Designing a nanobody against a DUF4625 protein

The target is a DUF4625 domain-containing protein from Crocinitomicaceae: MKNIFMFATIALLSTSIVSCNKDKENPTIVVSTPENHTTFKWGEEVHVEATFTDDTELKSYKVFVGDADGNHNHDIGFMEEGTTTETSYEFHEHFMIPDSVASMAYIYFEVTDAEEKTTTEQVMIHFEE

The starting nanobody, numbered sequentially along its chain: QVQLQESGGGLVQAGGSLRLSCAASGSVTSKDSMGWYRQAPGKQREFVAISYGDKLFYAGSVKGRFTISRDNAKNTVYLQMNSLEPEDTAVYYCNVLGNGVQYWGQGTQVTVSA

Folding the sequences together gives this model.
Amino acid sequence: MKNIFMFATIALLSTSIVSCNKDKENPTIVVSTPENHTTFKWGEEVHVEATFTDDTELKSYKVFVGDADGNHNHDIGFMEEGTTTETSYEFHEHFMIPDSVASMAYIYFEVTDAEEKTTTEQVMIHFEE
Amino acid sequence: QVQLQESGGGLVQAGGSLRLSCAASGSVTSKDSMGWYRQAPGKQREFVAISYGDKLFYAGSVKGRFTISRDNAKNTVYLQMNSLEPEDTAVYYCNVLGNGVQYWGQGTQVTVSA
Repeated sequence: MKNIFMFATIALLSTSIVSCNKDKENPTIVVSTPENHTTFKWGEEVHVEATFTDDTELKSYKVFVGDADGNHNHDIGFMEEGTTTETSYEFHEHFMIPDSVASMAYIYFEVTDAEEKTTTEQVMIHFEE
Repeated sequence: QVQLQESGGGLVQAGGSLRLSCAASGSVTSKDSMGWYRQAPGKQREFVAISYGDKLFYAGSVKGRFTISRDNAKNTVYLQMNSLEPEDTAVYYCNVLGNGVQYWGQGTQVTVSA
């Protein structure tokens, strides 16, 4: 389909190869670490590992710590953004838990593909002294 | 899709008790998180309690006074609120996190008078 679309105006006479197998699925996020509802101690390092995939092409990602409403947690300060044109991207980052009065937070994963479809995922994490 | 229906809010004097309920319909399993958040006027929504599998989590401000429980057969989560203080006045929201998606109820008002 890609070559047909690139030359559809030129090669349409060959084409009724109009039945594209258009995969319109959103990108996929698989979070390896942390597991949902993991508890960390203040001062502990948190490792964040995920795989982003799309059947055609990724575009961008954003991974950050926030509250239940998606507001960024500036005390932790973790926010990672990037671009990729691959079909699969391995995300690896980490952050430290500061002293905090908060007892939990969310790690948000946002991934956008080249067709501007966005998938989000969330993992809850908990904190104790 | 998950739909959430809260009940049990109301007006109570300080030191009193209330029991909130939230019934979930749709695709909720015992491995989904169910819990409670609250929002006081002029404040951000804050975590209260969550039930996840055999684990229970509480905000520090409510630990020892509030008890979350869950009836998986009814897909219902409860919040028993004891020793209520005026600072507990808020809209209480039911929350379900399942398959990376959050669902919110409409909220139930809890008002604790001095």

Every structure and binding outcome here comes from computation, not experiment.

1. In the starting nanobody, Phe57 in CDR2 rests against the target's His37 and His126, while Asn95 in CDR3 grazes its Tyr106. Does p.Phe57Thr/p.Asn95Tyr make a weaker binder? Yes, it is predicted to be far weaker, with no reliable bound arrangement. Losing the ring at 57 or adding bulk at 95 could be responsible. The starting design remains the parent, meaning the best design so far.

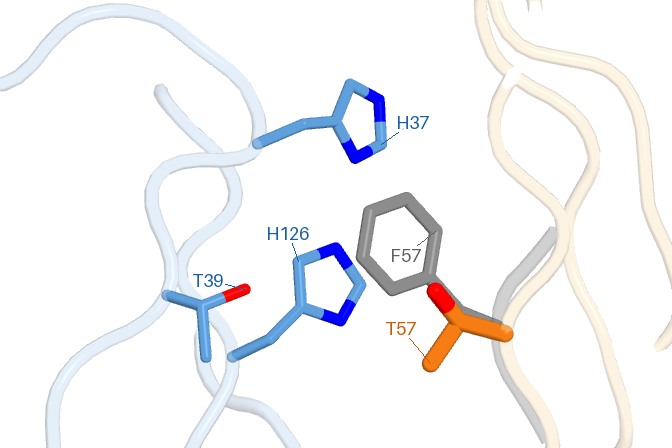
The p.Phe57Thr mutation, laid onto the parent's pose near target His37, Thr39 and His126, with the old side chain gray, the new one orange and target residues blue. These views use one predicted model apiece and draw its polar contacts as dashes; a bond that most other predictions lack is treated as absent in the text.

2. Leu97 in CDR3 contacts the target's Met124. Would passing over p.Leu97Arg mean missing a better binder? No, predicted binding is about the same. Arginine keeps Met124, reaches Tyr106 and Gln122, and hydrogen-bonds to the latter. However, the binder's Gln102 loses its own Tyr106 packing and Gln122 bond, so the gains and losses may cancel. Leu97 stays.

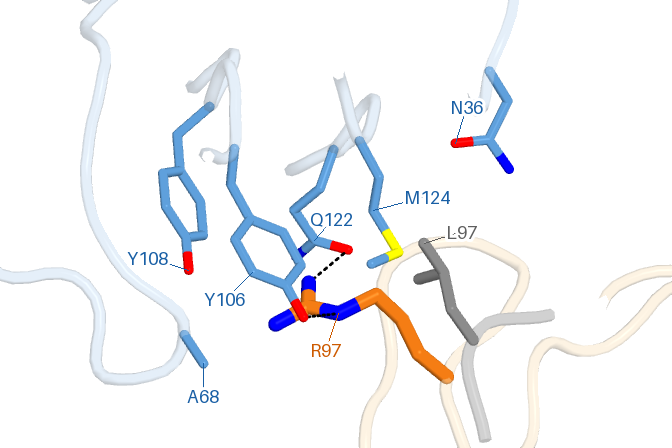
The p.Leu97Arg mutation beside target Tyr106, Gln122 and Met124.

3. Ile50 in CDR2 also contacts the target's Met124, and the backbone of Gly100 in CDR3 hydrogen-bonds to its Gln122. How does p.Ile50Tyr/p.Gly100Leu alter the interaction? The modelled interaction is enhanced, and this variant becomes the parent. Tyr50 spans target Met124 and His37, and the binder's Ser33 now packs against His37 too. Leu100 settles among target Val31, Asn36, Glu121, Gln122 and Val123, adding a backbone-to-backbone bond with Gln122. Both mutations cover more surface, so either might explain the gain.

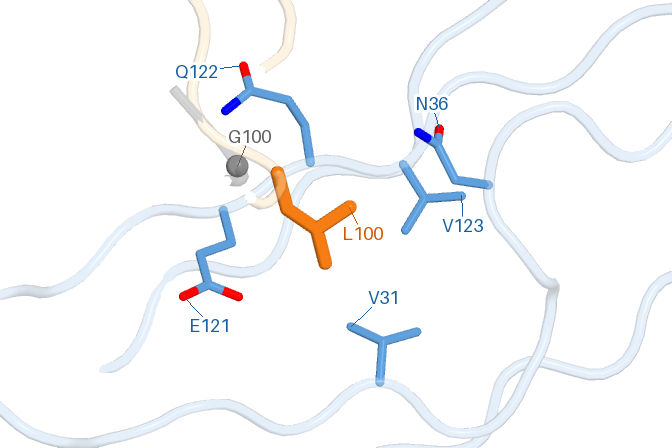
The p.Gly100Leu mutation among target Val31, Asn36, Glu121, Gln122 and Val123.

4. Gln102 in CDR3 hydrogen-bonds to the target's Tyr108, Gln122 and Ala68 backbone, and lies against its Tyr106 and Gln122. Does p.Gln102Gly bind more tightly than the parent? No, predicted binding is far weaker, and no convincing complex emerges. Glycine has no side chain to make those bonds, which suggests that the glutamine is an anchor. The parent stands.

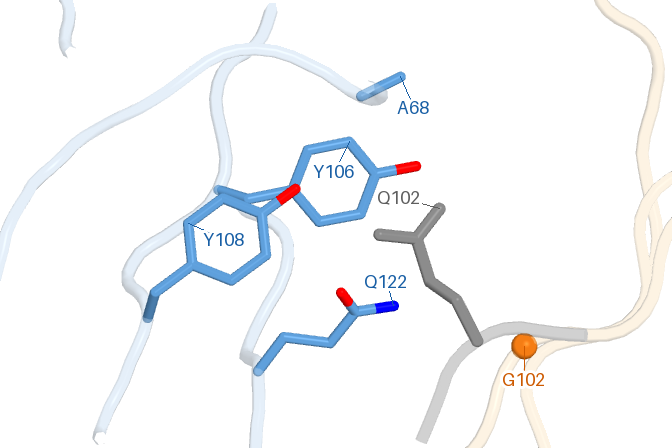
The p.Gln102Gly mutation near target Ala68, Tyr106, Tyr108 and Gln122.

5. Does p.Gln102Phe, which puts a ring in place of that same hydrogen-bonding glutamine, weaken the binder? Yes, greatly, according to the prediction, and again the pose is uncertain. Phenylalanine offers bulk but no polar tip. Taken with the glycine result, this suggests that the site needs glutamine's hydrogen bonds and fit, so Gln102 stays.

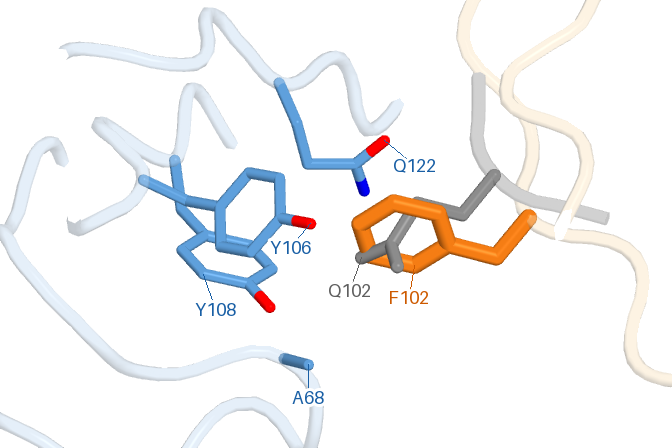
The p.Gln102Phe mutation near target Ala68, Tyr106, Tyr108 and Gln122.

6. Leu100 lies in the target patch around Val31 and Val123, with its backbone paired to Gln122. Would skipping p.Leu100Val cost us a better binder? No, computed binding declines sharply, and the parent is kept. Valine packs only against Glu121 and, although one bond to Gln122 survives, the backbone pairing is gone. Branching so close to the main chain may prevent the loop from lying against the target strand.

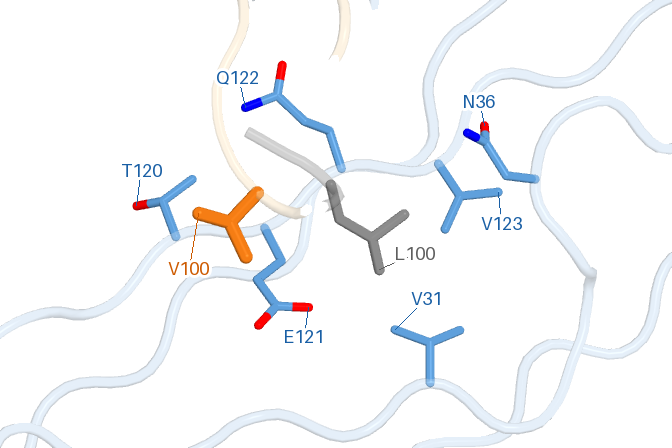
The p.Leu100Val mutation near target Val31, Glu121, Gln122 and Val123.

7. Asn95 sits at the edge of the target's Tyr106, and Leu100 still occupies its patch beside Gln122. What does p.Asn95Asp/p.Leu100Arg do to the interaction? It is predicted to be greatly diminished, with no dependable pose. Both new residues are charged and may be costly to shield from water, though their effects cannot be separated. Neither is carried forward.

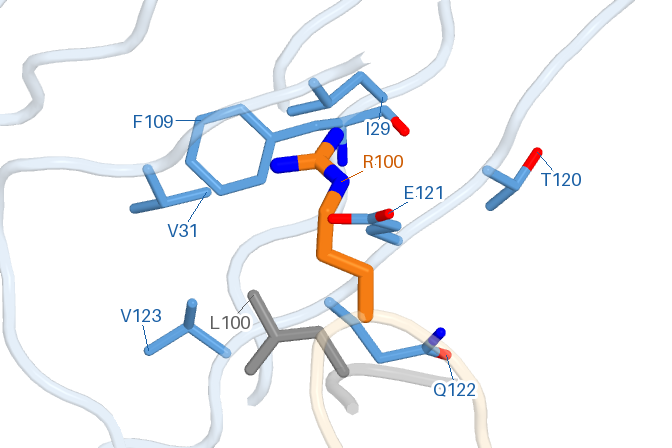
The p.Leu100Arg mutation, laid onto the parent's pose near target Val31, Glu121, Gln122 and Val123.

8. Phe57 leans on the target's His37 and His126. Does p.Phe57Trp bind more tightly than the parent? Yes, it is expected to, and it becomes the new parent. Tryptophan meets the same two histidines, and its broader ring probably covers them better. The gain comes even though the binder's Leu100 loses touch with target Val31.

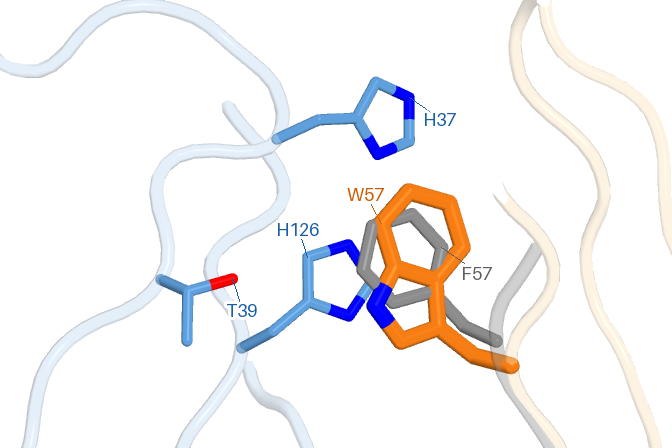
The p.Phe57Trp mutation beside target His37, Thr39 and His126.

9. Ser33 in CDR1 hydrogen-bonds to and packs against the target's His37, while Trp57 covers its His37 and His126. Is p.Ser33Tyr/p.Trp57Tyr a weaker binder? Yes, far weaker in the model, which finds no trustworthy pose. Tyrosine resembles the phenylalanine tolerated at 57, so crowding at 33 is the likelier cause, although neither mutation is tested alone. The parent is unchanged.

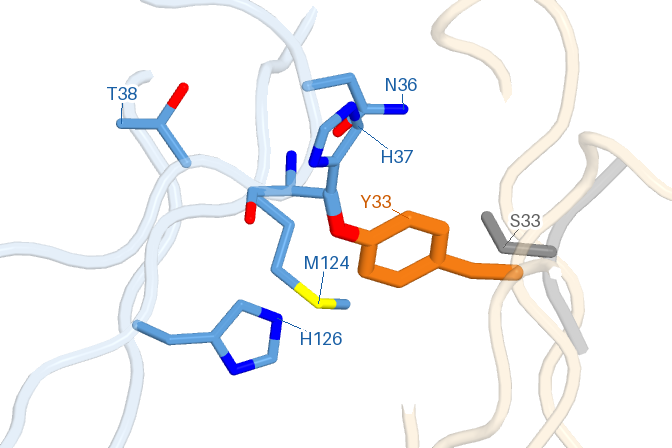
The p.Ser33Tyr mutation near target Asn36, His37, Met124 and His126.

10. Asn99 in CDR3 has no lasting target contact, whereas Leu100 touches the target's Asn36, Glu121, Gln122 and Val123. Would leaving out p.Asn99Asp/p.Leu100Gly mean missing a better binder? Yes, predicted binding improves, and this is the new parent. Asp99 only brushes target Glu121, and Gly100 gives up leucine's packing while keeping the backbone pairing with Gln122. The binder's Ser33 gains a hydrogen bond to target Asn36, and its Gln102 stops packing on Gln122. Glycine may leave room for that new bond, but the contacts do not fully explain the gain or show which mutation earns it.

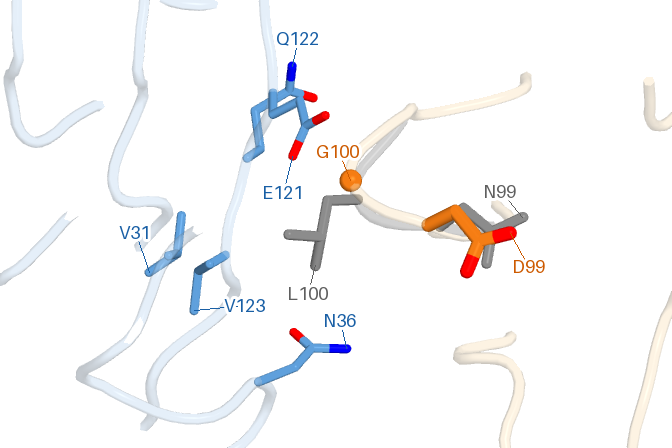
The p.Asn99Asp/p.Leu100Gly mutations near target Asn36, Glu121, Gln122 and Val123.

11. Tyr50 bridges the target's His37 and Met124, and Leu97 rests on that same methionine. How does p.Tyr50Ile/p.Leu97Tyr change the interaction? The computed interaction is diminished, so the parent stays. Tyr97 packs widely and hydrogen-bonds to target Asn36 and the backbones of Gln122 and Met124, while the binder's Phe47 picks up Ser103. Yet Ile50 no longer reaches His37, and the binder's Ser33 loses its hold on both Asn36 and His37. The new contacts apparently do not make up for those displaced.

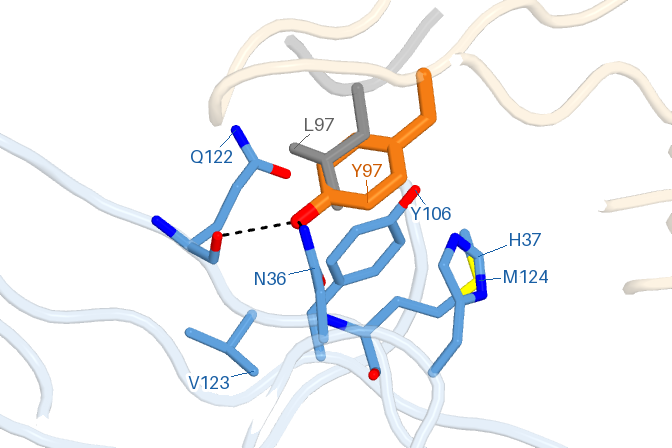
The p.Leu97Tyr mutation among target Asn36, His37, Tyr106, Gln122 and Met124.

12. Ser33 hydrogen-bonds to the target's Asn36 and His37, and Gly100 pairs with the backbone of its Gln122. Does p.Ser33Lys/p.Gly100Pro bind more tightly than the parent? No, predicted binding is much weaker, and the complex cannot be placed with confidence. Lysine may be too long for serine's spot, and proline stiffens the loop and lacks a backbone NH to donate. Either could suffice, and both are set aside.

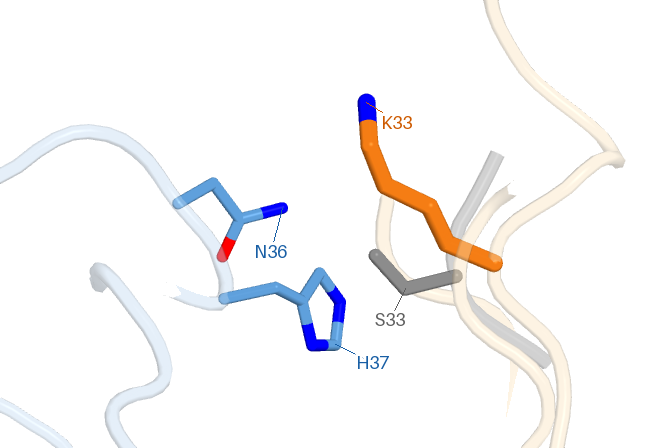
The p.Ser33Lys mutation, laid onto the parent's pose beside target Asn36 and His37.

13. Tyr52 in CDR2 lies against the target's His37, and Asp99 skims its Glu121. Does p.Tyr52Asp/p.Asp99Pro weaken the binder? Yes, by a large predicted margin, and the parent holds. Both new residues keep those contacts, and the binder's Leu97 reaches target Gln122. But Gly100 trades its Gln122 pairing for a bond to Glu121, and Ser33 loses target Asn36. Proline may reshape the loop, while aspartate likely covers His37 less well than a ring.

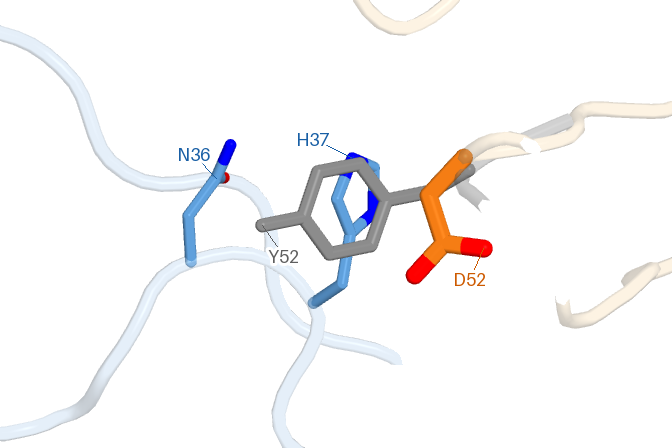
The p.Tyr52Asp mutation beside target Asn36 and His37.

14. Tyr52 touches the target's His37, while Gly100 holds its Gln122 through the backbone alone. Would dropping p.Tyr52Ile/p.Gly100Asn forfeit a better binder? No, modelled binding falls steeply, so neither mutation is kept. Ile52 still meets His37, and Asn100 retains the backbone pairing while hydrogen-bonding to target Asn36 and Glu121. The binder's Ser33, however, loses its Asn36 bond. Competition for Asn36 or the missing ring at 52 may be to blame.

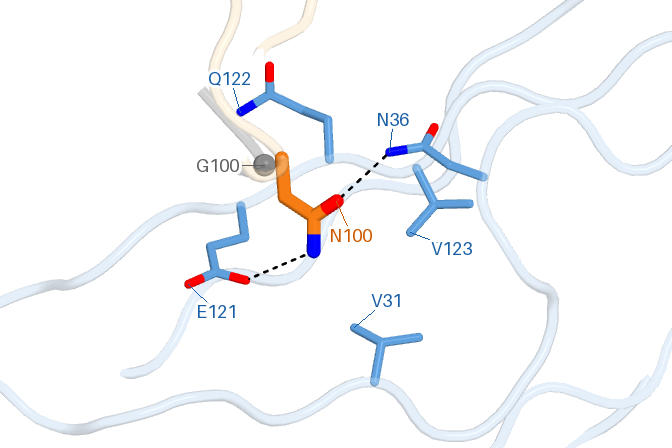
The p.Gly100Asn mutation near target Asn36, Glu121 and Gln122.

15. Gly100 contributes just its backbone bond to the target's Gln122. What does p.Gly100Arg alone do to the interaction? It is predicted to be diminished, and the parent is retained. Arginine keeps that bond and packs against target Val31, Glu121 and Gln122, but forms no salt bridge with the glutamate. The binder's Ser33 again loses target Asn36, suggesting that a side chain here can cost more than it adds.

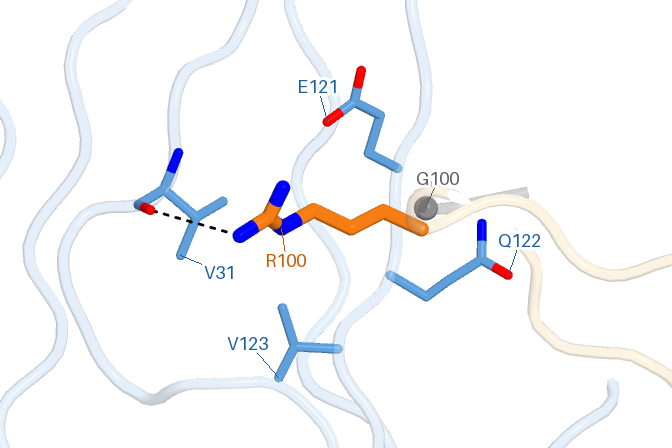
The p.Gly100Arg mutation near target Val31, Glu121 and Gln122.

The best design is variant 10, which differs from the start by p.Ile50Tyr/p.Phe57Trp/p.Asn99Asp. It is predicted to bind far better than the starting nanobody, with a confidently modelled interface.

Its sequence is: QVQLQESGGGLVQAGGSLRLSCAASGSVTSKDSMGWYRQAPGKQREFVAYSYGDKLWYAGSVKGRFTISRDNAKNTVYLQMNSLEPEDTAVYYCNVLGDGVQYWGQGTQVTVSA

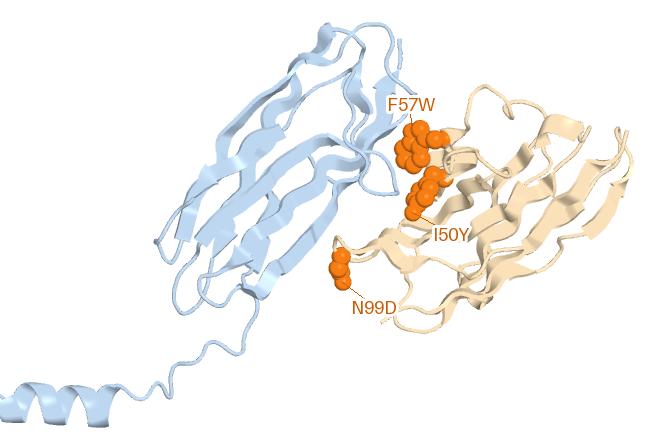
The final complex, with the target pale blue, the binder pale orange and side chains that differ from the start as orange spheres.

For this target, the predictions favor a ring-rich CDR2, with binder Tyr50, Tyr52 and Trp57 around target His37 and extending to Met124 and His126. They favor a small, polar Ser33 that bonds to target Asn36 and His37. In CDR3, they favor Gln102 bonding to target Ala68, Tyr108 and Gln122, a modest hydrophobic Leu97 on Met124, and Gly100, alongside Asp99, pairing with the Gln122 backbone. Leucine at 100 also appears in improved designs. Of these choices, Trp57 and Gln102 have the clearest support from single mutations.

The framework completes the modelled interface, although it is never varied. Binder Tyr37 and Trp104 rest on target Ala68, Tyr37 also bonds to Tyr106, Phe47 meets Met104, and Arg45 forms a salt bridge with Asp69.

The predictions argue against replacing Gln102 and against valine or arginine at 100. More tentatively, since the evidence comes from paired mutations, they disfavor bulk at 33, changes at 95, losing the CDR2 rings, and proline at 99 or 100. Extra contacts are not expected to help when they displace those made by Ser33 or Gln102.